Interviewer: Which surface does the binder cover on this DUF4304 domain-containing protein from Acetobacteraceae?

The target sequence is: MGRTTELRRAVADAFVPVAEAAGFRPDHRRMPTTLTFRRSVGGQVQILEIQWEKYGRPRFVLDYGACPGGGFAIDGRVFPPEEVFAGWLPASGRLKPGRGLGPGAWFRQDRPLLQRLLGRGALRPATEVAAELVALFPEVLRALDDGVRGPHITPLQP

The starting 85-residue minibinder is: SFLDELEKIVEKYIKEAEKKGYNALSDLMQIKVLIKKKKKKGKKISKKEFEKAKKLLEEIMEKMRKGLGIEEAEEEIDELISLLR

In silico complex, binder last:
């Protein structure tokens, strides 16, 4: 029973302490359903966002971006850093385990069709999927710190 | 198209949020950004998805008009962003 509720809890349990250890603070304005984090580093406000797939499918990615400390202008309006979404930002990226387009390449509990030879409902444990996020997260830190994109990061802006 | 109609609805709600000072303004802007990205990539949404998105937007706006905090609309906002991603 690896439902999205269970996965969301497992991701929060595993990832919140890791993000906080890196200096990120949860954006409590958007709880309880969204995991968004911000930290101030070197005149920037850096943003992490867990993005869930539609229809309650047990899949997600981690998006990140860096916002100027004064905010970001989009569509003729300036937004303060605490209101900016990662995907608005020029150097934003998405962490996911696969390189393909679409949610099949995301962190996911459901198995690819090829692997489901024995039946429906053979979901990966939520804690295993959450641990995969934690294991790959250092690539995001490297991208934010040094601009170096590892193999599991796709740019959000072309 | 359904995305064109949805963008018009969102733009109307962005203007209301600006005028009234609603806390959901940045979330509505994110929704507009996602709609524009889908259109630019030539993607479409179904009638069922359009009606769901419209319902979610209406629920978000109803909560904002009542003066509720953004946390009360977080599920609707998250679901709408997920739908349009």
């Amino acid at each position: 029973m690896g439902r999205t509720t269970e996965l969301r809890r497992a991701v929060a349990d595993a990832f919140v302490p890791v993000a906080e250890a890196a200096g990120f603070r949860p954006d409590h304005r958007r709880m309880p359903t969204t995991l968004t984090f911000r930290r101030s580093v070197g005149g920037q406000v850096q943003i992490l966002e867990i993005q869930w797939e539609k229809y309650g499918r047990p899949r997600f990615v981690l998006d990140y971006g860096a916002c100027p400390g004064g905010g970001f202008a989009i569509d003729g309006r300036v937004f303060p850093p605490e209101e900016v979404f990662a995907g608005w930002l020029p150097a934003s990226g998405r962490l996911k385990p696969g390189r393909g387009l679409g949610p099949g390449a995301w962190f996911r509990q459901d198995r690819p069709l090829l692997q489901r030879l024995l039946g429906r409902g053979a979901l990966r444990p939520a804690t295993e999927v959450a641990a995969e996020l934690v294991a790959l997260f250092p690539e995001v830190l490297r991208a934010l710190d040094d601009g170096v994109r590892g193999p599991h990061i796709t740019p959000l802006q072309p | 198209s359904f995305l064109d109609e949805l963008e018009k609805i969102v733009e109307k709600y962005i203007k209301e949020a600006e005028k009234k000072g609603y806390n959901a303004l940045s979330d509505l802007m994110q929704i507009k950004v996602l709609i524009k990205k889908k259109k630019k990539k030539g993607k479409k949404i179904s009638k069922k998805e359009f009606e769901k998105a419209k319902k979610l937007l209406e629920e978000i706006m109803e909560k904002m008009r009542k003066g509720l905090g953004i946390e009360e609309a977080e599920e609707e906002i998250d679901e709408l962003i997920s739908l349009l991603r």

Designer: The binder's second helix lies across the target's Phe79, Phe85 and Trp88, beside Asp75. Its fourth helix and tail run from the target's Arg29, Arg30 and Thr33 to Gln51 through Tyr55. All structures and outcomes here come from computation, and none from experiment.

Interviewer: The first candidate combines M29D, K37Y and D78Y. The binder's Met29 rests on the target's Asp75, Phe79 and Trp88, Lys37 grazes Gly87, Leu156 and Gln157, and Asp78 pairs with Arg8. What happens to affinity?

Designer: Predicted affinity falls sharply, and no reliable pose emerges. A carboxylate among aromatic rings and beside the target's Asp75 is a plausible cause, but the edits can't be separated.

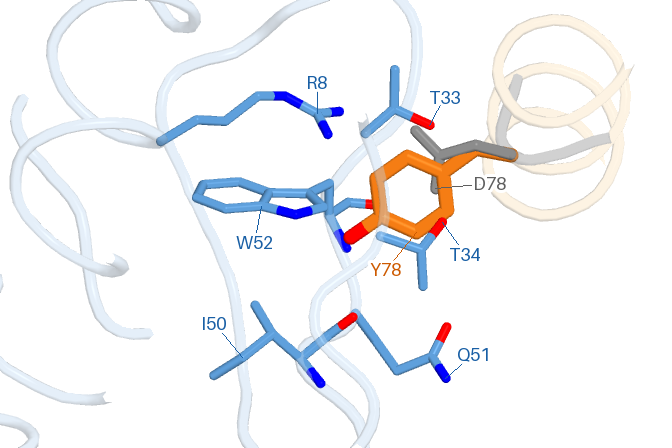
D78Y, laid onto the earlier pose near the target's Arg8, Thr33 and Trp52, with the old side chain gray, the new one orange and target residues blue. Here and below, any dashes link polar atoms that lie close in one sampled model; a bond that most other predictions lack is treated as absent in the text.

Interviewer: Take M29N, Q30F and K37L. Besides Met29 and Lys37, this replaces the binder's Gln30, which lies against the target's Phe85 and hydrogen-bonds to Trp88. True or false: binding changes very little.

Designer: False; predicted binding deteriorates badly, with no trustworthy placement. Position 29 turns polar and position 30 loses its hydrogen-bonding group, and either might matter.

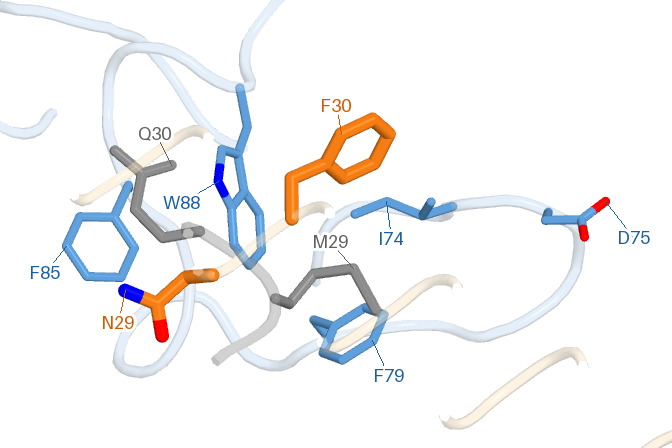
M29N and Q30F near the target's Phe79, Phe85 and Trp88.

Interviewer: In the fourth helix, Glu74 contacts the target's Arg30 and Thr33 and hydrogen-bonds to Thr34. Does E74Q make the association less stable?

Designer: No, the modelled association becomes more stable, making this the best design so far. Gln74 only brushes the target's Arg29, Arg30 and Met31. The backbone of the binder's Arg85 gains a hydrogen bond to the target's Lys54, while the binder's Ser26, Glu49 and Asp78 lose polar contacts. That doesn't readily explain the gain.

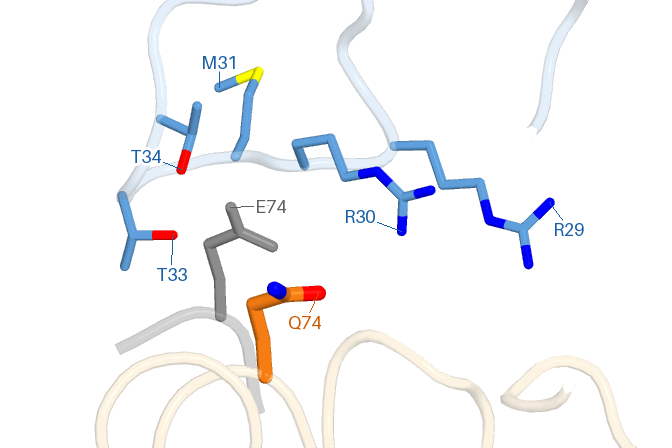
E74Q beside the target's Arg30, Thr33 and Thr34.

Interviewer: The binder's Leu25 and Ser26 sit on the target's Phe79, with Ser26 also reaching Arg30 and Glu83. Its Arg85 meets the target's Gln51, Trp52 and Lys54. Should L25R, S26M and R85H go into affinity maturation?

Designer: No; together they seem to undermine predicted binding severely, leaving no dependable pose. Charge and bulk may disrupt the packing on Phe79, though the tail edit could contribute.

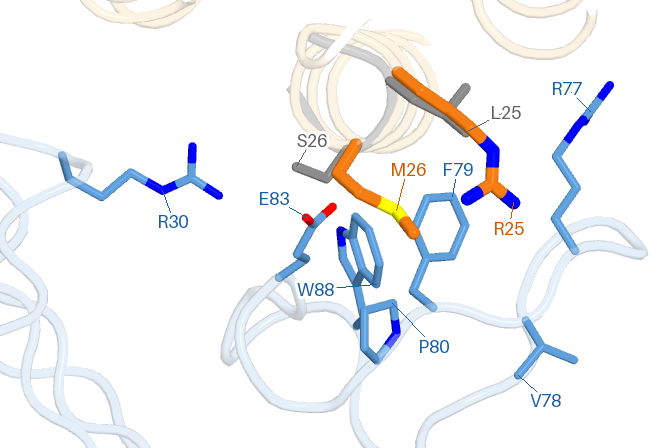
S26M and L25R, laid onto the earlier pose around the target's Phe79 and Glu83.

Interviewer: Does L25M alone, replacing that leucine on the target's Phe79, strengthen the binder's hold?

Designer: No, predicted binding gets weaker. Methionine still touches Phe79, and the binder's Ile70 gains contact with the target's Arg29, so the contacts give no clear reason. Branched leucine may fit the ring better than a flexible chain does.

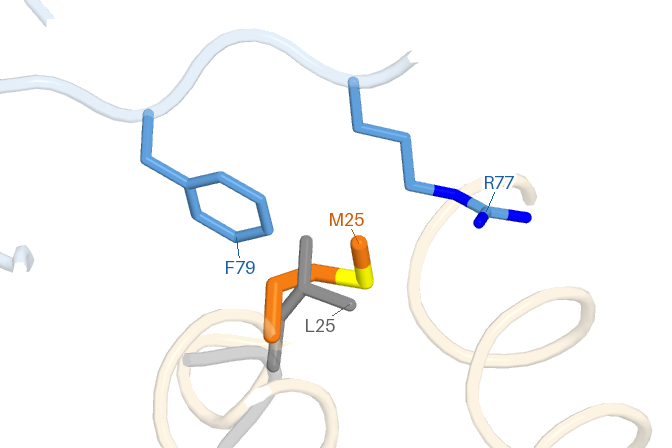
L25M by the target's Arg77 and Phe79.

Interviewer: The binder's Asn23, in a loop, hydrogen-bonds through its backbone to the target's Arg29. What does N23D do to affinity?

Designer: It leaves predicted affinity about the same and isn't kept. Asp23 forms a salt bridge with Arg29, and the binder's Ile70 and Asp78 gain contacts. Perhaps the charge pair only just repays the cost of shedding water.

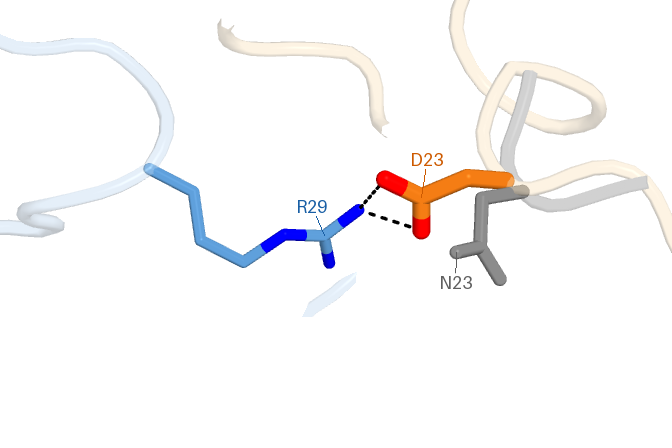
N23D facing the target's Arg29.

Interviewer: Consider E11N, V33A and R85Q. The binder's Glu11 pairs with the target's Arg77 near Asp75, Val33 leans on Trp88, and Arg85 contacts Gln51, Trp52 and Lys54. True or false: binding hardly changes.

Designer: False; computed binding is far worse, and the binder has no convincing position. Alanine probably covers less of Trp88, but with several sites altered, none can take the blame alone.

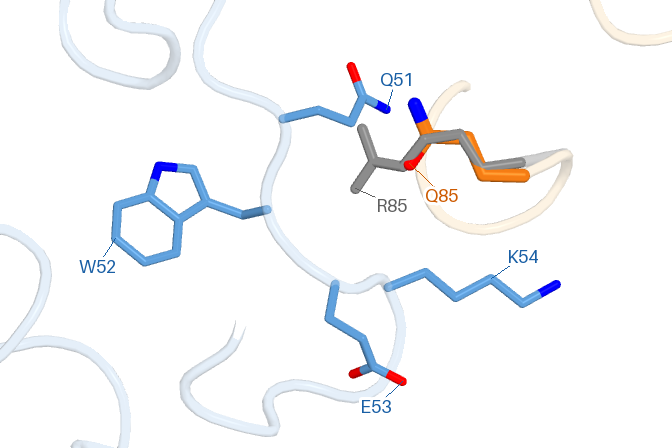
R85Q, laid onto the earlier pose beside the target's Gln51, Trp52 and Lys54.

Interviewer: Q30N shortens the binder's amide that meets the target's Phe85 and Trp88. Is the association less stable?

Designer: No, predicted stability is about the same, so the edit isn't adopted. Asn30 keeps the hydrogen bond to Trp88 and lies against both rings. The shorter side chain apparently reaches well enough.

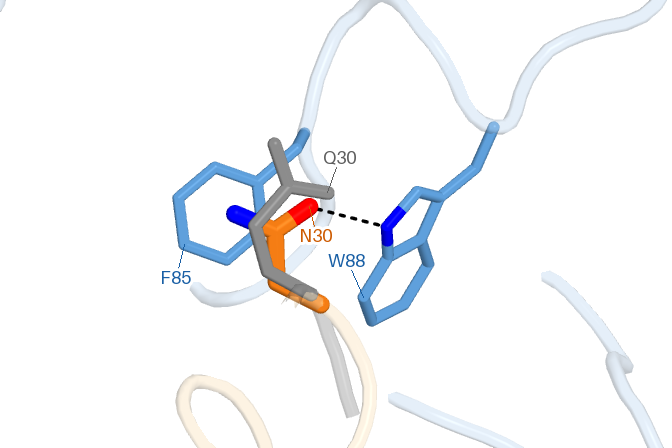
Q30N against the target's Phe85 and Trp88.

Interviewer: In the fourth helix, Ile70 only skims the target's Arg29. Should I70V go forward?

Designer: It's optional; predicted binding seems unaffected, and isoleucine stays. Valine settles against Arg29, which suggests that either branched hydrophobic residue can serve here.

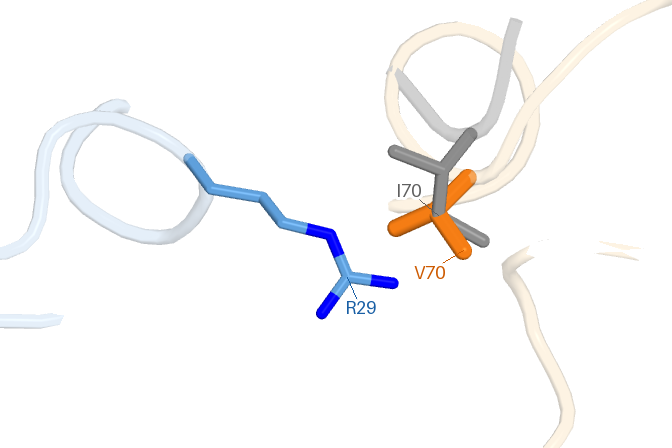
I70V next to the target's Arg29.

Interviewer: Lys36, in the second helix, makes slight contact with the target's Asp75. Does K36Q strengthen the hold?

Designer: No, predicted binding gets much weaker. Gln36 hydrogen-bonds to Asp75, but the pose shifts. The binder's Ile14 leaves the target's Arg77, and its Arg85 loses the backbone bond to Lys54. Lysine's positive charge may help position the helix even without close contact.

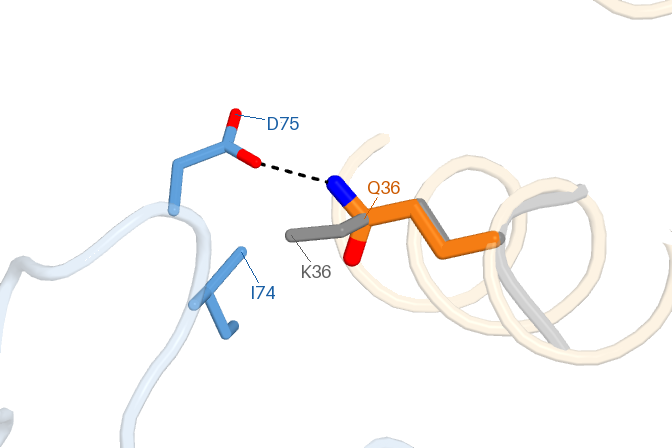
K36Q near the target's Ile74 and Asp75, with the old binder laid onto the new pose.

Interviewer: Near the end of the fourth helix, Ser82 lightly touches the target's Lys54. What does S82R do to affinity?

Designer: It reduces predicted affinity. Arg82 lies along Lys54 and comes close to the target's Arg8, while the binder's Arg85 loses its backbone bond to Lys54. Repulsion in an already positive region is the likely reason.

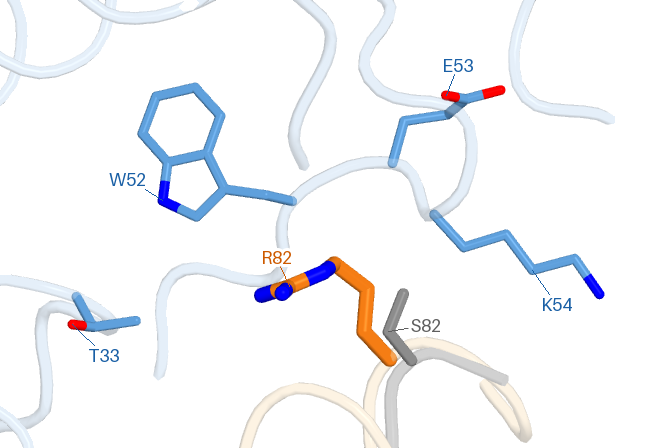
S82R near the target's Trp52, Glu53 and Lys54.

Interviewer: Now take M29V, Q30N and D78N. The binder's Met29 currently spans the target's Ile74, Asp75, Arg77, Phe79 and Trp88. Gln30 meets Phe85 and Trp88, and Asp78 hydrogen-bonds to Thr33. True or false: little changes.

Designer: False; predicted binding improves, and all three edits enter the best design so far. Val29 retains the target's Asp75, Phe79 and Trp88, Asn30 contacts both its rings, and Asn78 hydrogen-bonds to Thr34. The binder's Ser26 gains hydrogen bonds to the target's Glu83, and Val33 reaches Ile74, while Glu11 and Ile14 part from Arg77. A compact valine may seat the helix better. Q30N alone was neutral, but the credit can't be assigned.

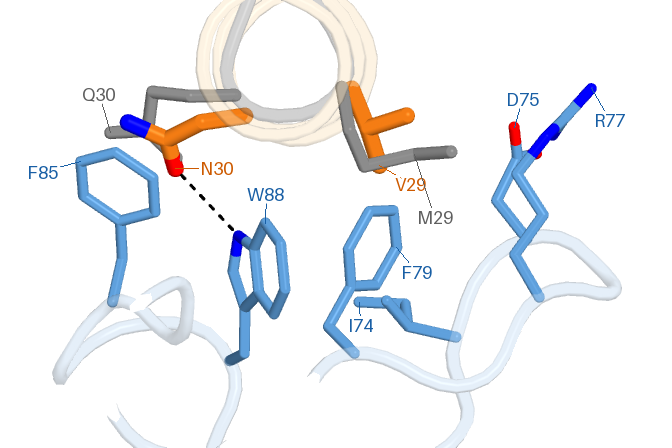
M29V and Q30N among the target's Phe79, Phe85 and Trp88.

Interviewer: Does N30H, replacing that asparagine on the target's Phe85 and Trp88, destabilize the association?

Designer: No, modelled stability is about the same, and asparagine stays. Histidine preserves the packing and the hydrogen bond to Trp88, which may be all this position needs. The binder's Lys37 switches its hydrogen bond from the backbone of the target's Gly87 to that of Leu156.

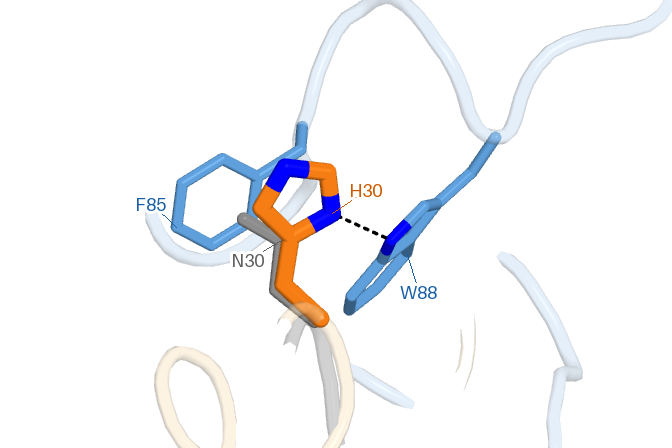
N30H beside the target's Phe85 and Trp88.

Interviewer: In the current design, the binder's Asn23 scarcely reaches the target's Arg29. Should N23D go into affinity maturation here?

Designer: Yes; it seems to boost predicted binding, giving a new best design so far. Asp23 again pairs with Arg29. The binder's Ile70 gains the target's Arg30, and Gln74 takes over from Asn78 in bonding to Thr34. The same salt bridge brought no gain earlier, so its value probably depends on the surrounding residues.

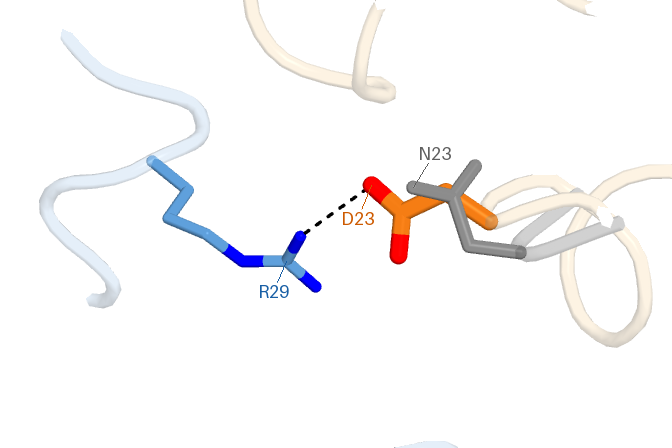
N23D alongside the target's Arg29.

Interviewer: The binder's Val33 nestles against the target's Ile74 and Trp88. Does V33K strengthen the hold?

Designer: No, predicted binding is far weaker. Lysine still touches Trp88 but loses Ile74. The binder's Lys37 and Gln74 also lose hydrogen bonds to the target's Gly87 and Thr34. A long, charged side chain probably fits poorly in this hydrophobic spot.

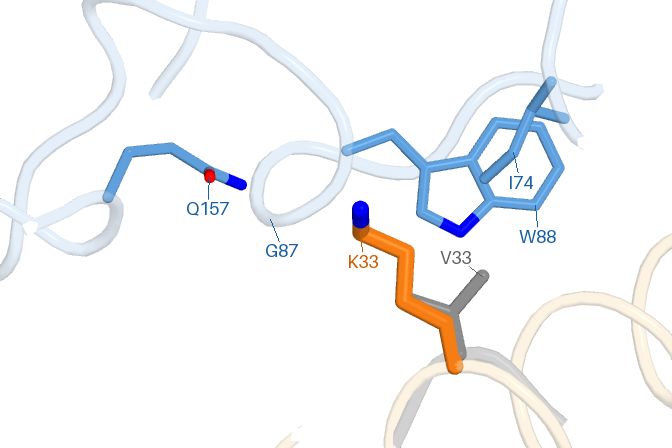
V33K near the target's Ile74 and Trp88.

Interviewer: The binder's Arg85 now hydrogen-bonds to the target's Gln51 and the Trp52 backbone, and lies on Gln51 and Trp106, near the like-charged Arg94. What does R85N do to affinity?

Designer: Predicted affinity is essentially unchanged, so arginine remains. Asparagine keeps the hydrogen bonds but gives up the packing, and the binder's Leu83 leaves the target's Tyr55. Relief from repulsion by Arg94 might offset those losses.

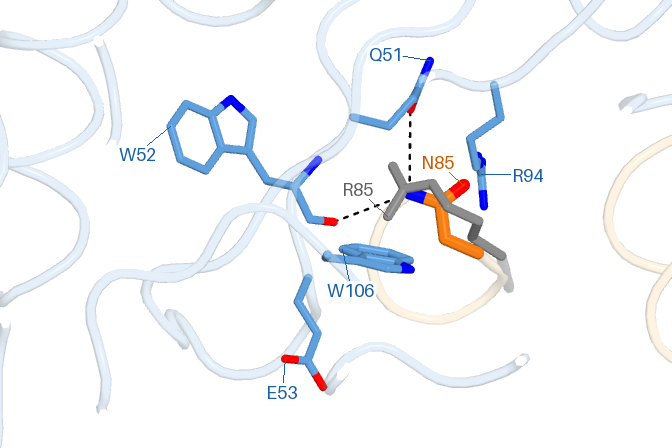
R85N by the target's Gln51, Trp52, Arg94 and Trp106.

Interviewer: R85K replaces the same arginine, with the same partners. True or false: binding changes very little.

Designer: False; predicted binding deteriorates. Lysine also keeps the hydrogen bonds and loses the packing, so local contacts don't distinguish it from asparagine. Changes elsewhere might: the binder's Glu49 loses its salt bridge to the target's Lys54, and the binder's Lys38 approaches that positive charge.

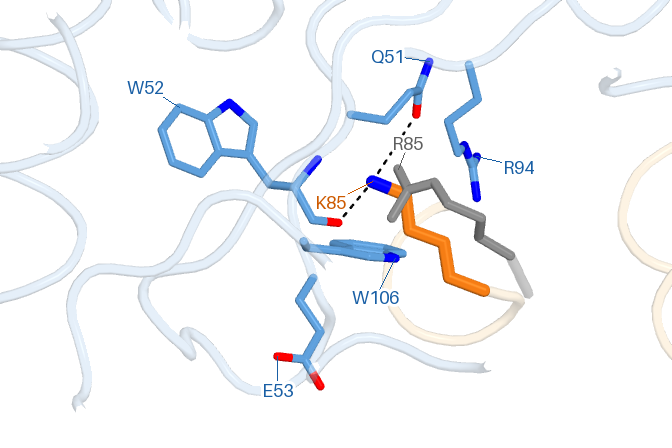
R85K by the target's Gln51, Trp52, Arg94 and Trp106.

Interviewer: Along the fourth helix, Ile70 rests on the target's Arg29 and Arg30, Glu75 hydrogen-bonds to Thr33, and Leu83 covers Lys54 and Tyr55. Do I70A, E75Q and L83I make the association less stable?

Designer: Yes, the predicted association becomes much less stable. Ala70 just grazes Arg29, and neither Gln75 nor Ile83 holds a lasting contact. The binder's Gln74 and Glu49 lose partners too. The helix probably loosens along its length, though no edit is isolated.

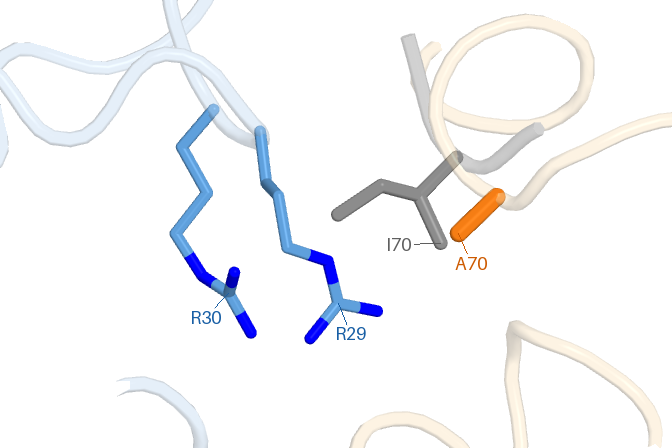
I70A opposite the target's Arg29 and Arg30.

Interviewer: Which design comes out best overall?

Designer: The one carrying N23D, M29V, Q30N, E74Q and D78N. Its predicted binding is far better than the starting design's, and its interface is modelled with confidence.

Its sequence is: SFLDELEKIVEKYIKEAEKKGYDALSDLVNIKVLIKKKKKKGKKISKKEFEKAKKLLEEIMEKMRKGLGIEEAQEEINELISLLR

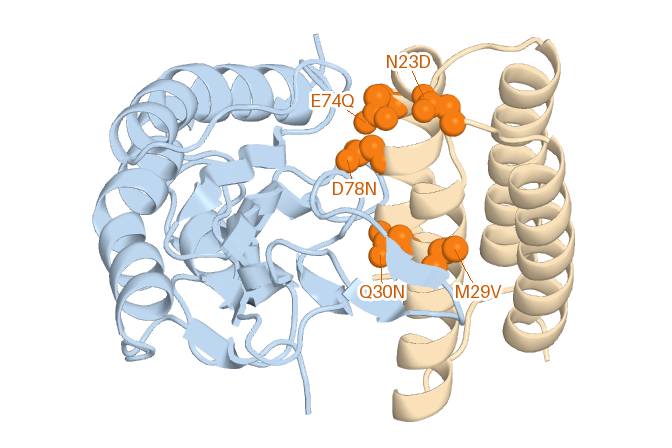
The whole final complex, with the target pale blue, the binder pale orange and side chains that differ from the start as orange spheres.

Interviewer: What does this target want from a binder?

Designer: The predictions favor hydrophobic side chains at binder positions 25, 29 and 33, covering the target's Phe79, Trp88 and Ile74, with leucine, valine and valine in the best design. Position 30 accepts glutamine, asparagine or histidine, each hydrogen-bonding to Trp88. Lysine is favored at 36, near the target's Asp75, and aspartate at 23 can help by pairing with Arg29.

Along the fourth helix, they favor glutamine over glutamate at 74 and allow isoleucine or valine at 70. The best design also has Glu75 and Asn78 on the target's Thr33 and Leu83 on Tyr55, though none is tested alone. Position 85 takes arginine or asparagine.

The changes to avoid are methionine at 25, glutamine at 36, arginine at 82, and lysine at 33 or 85. Polar residues at 29 are suspect too, although that evidence comes only from combined edits.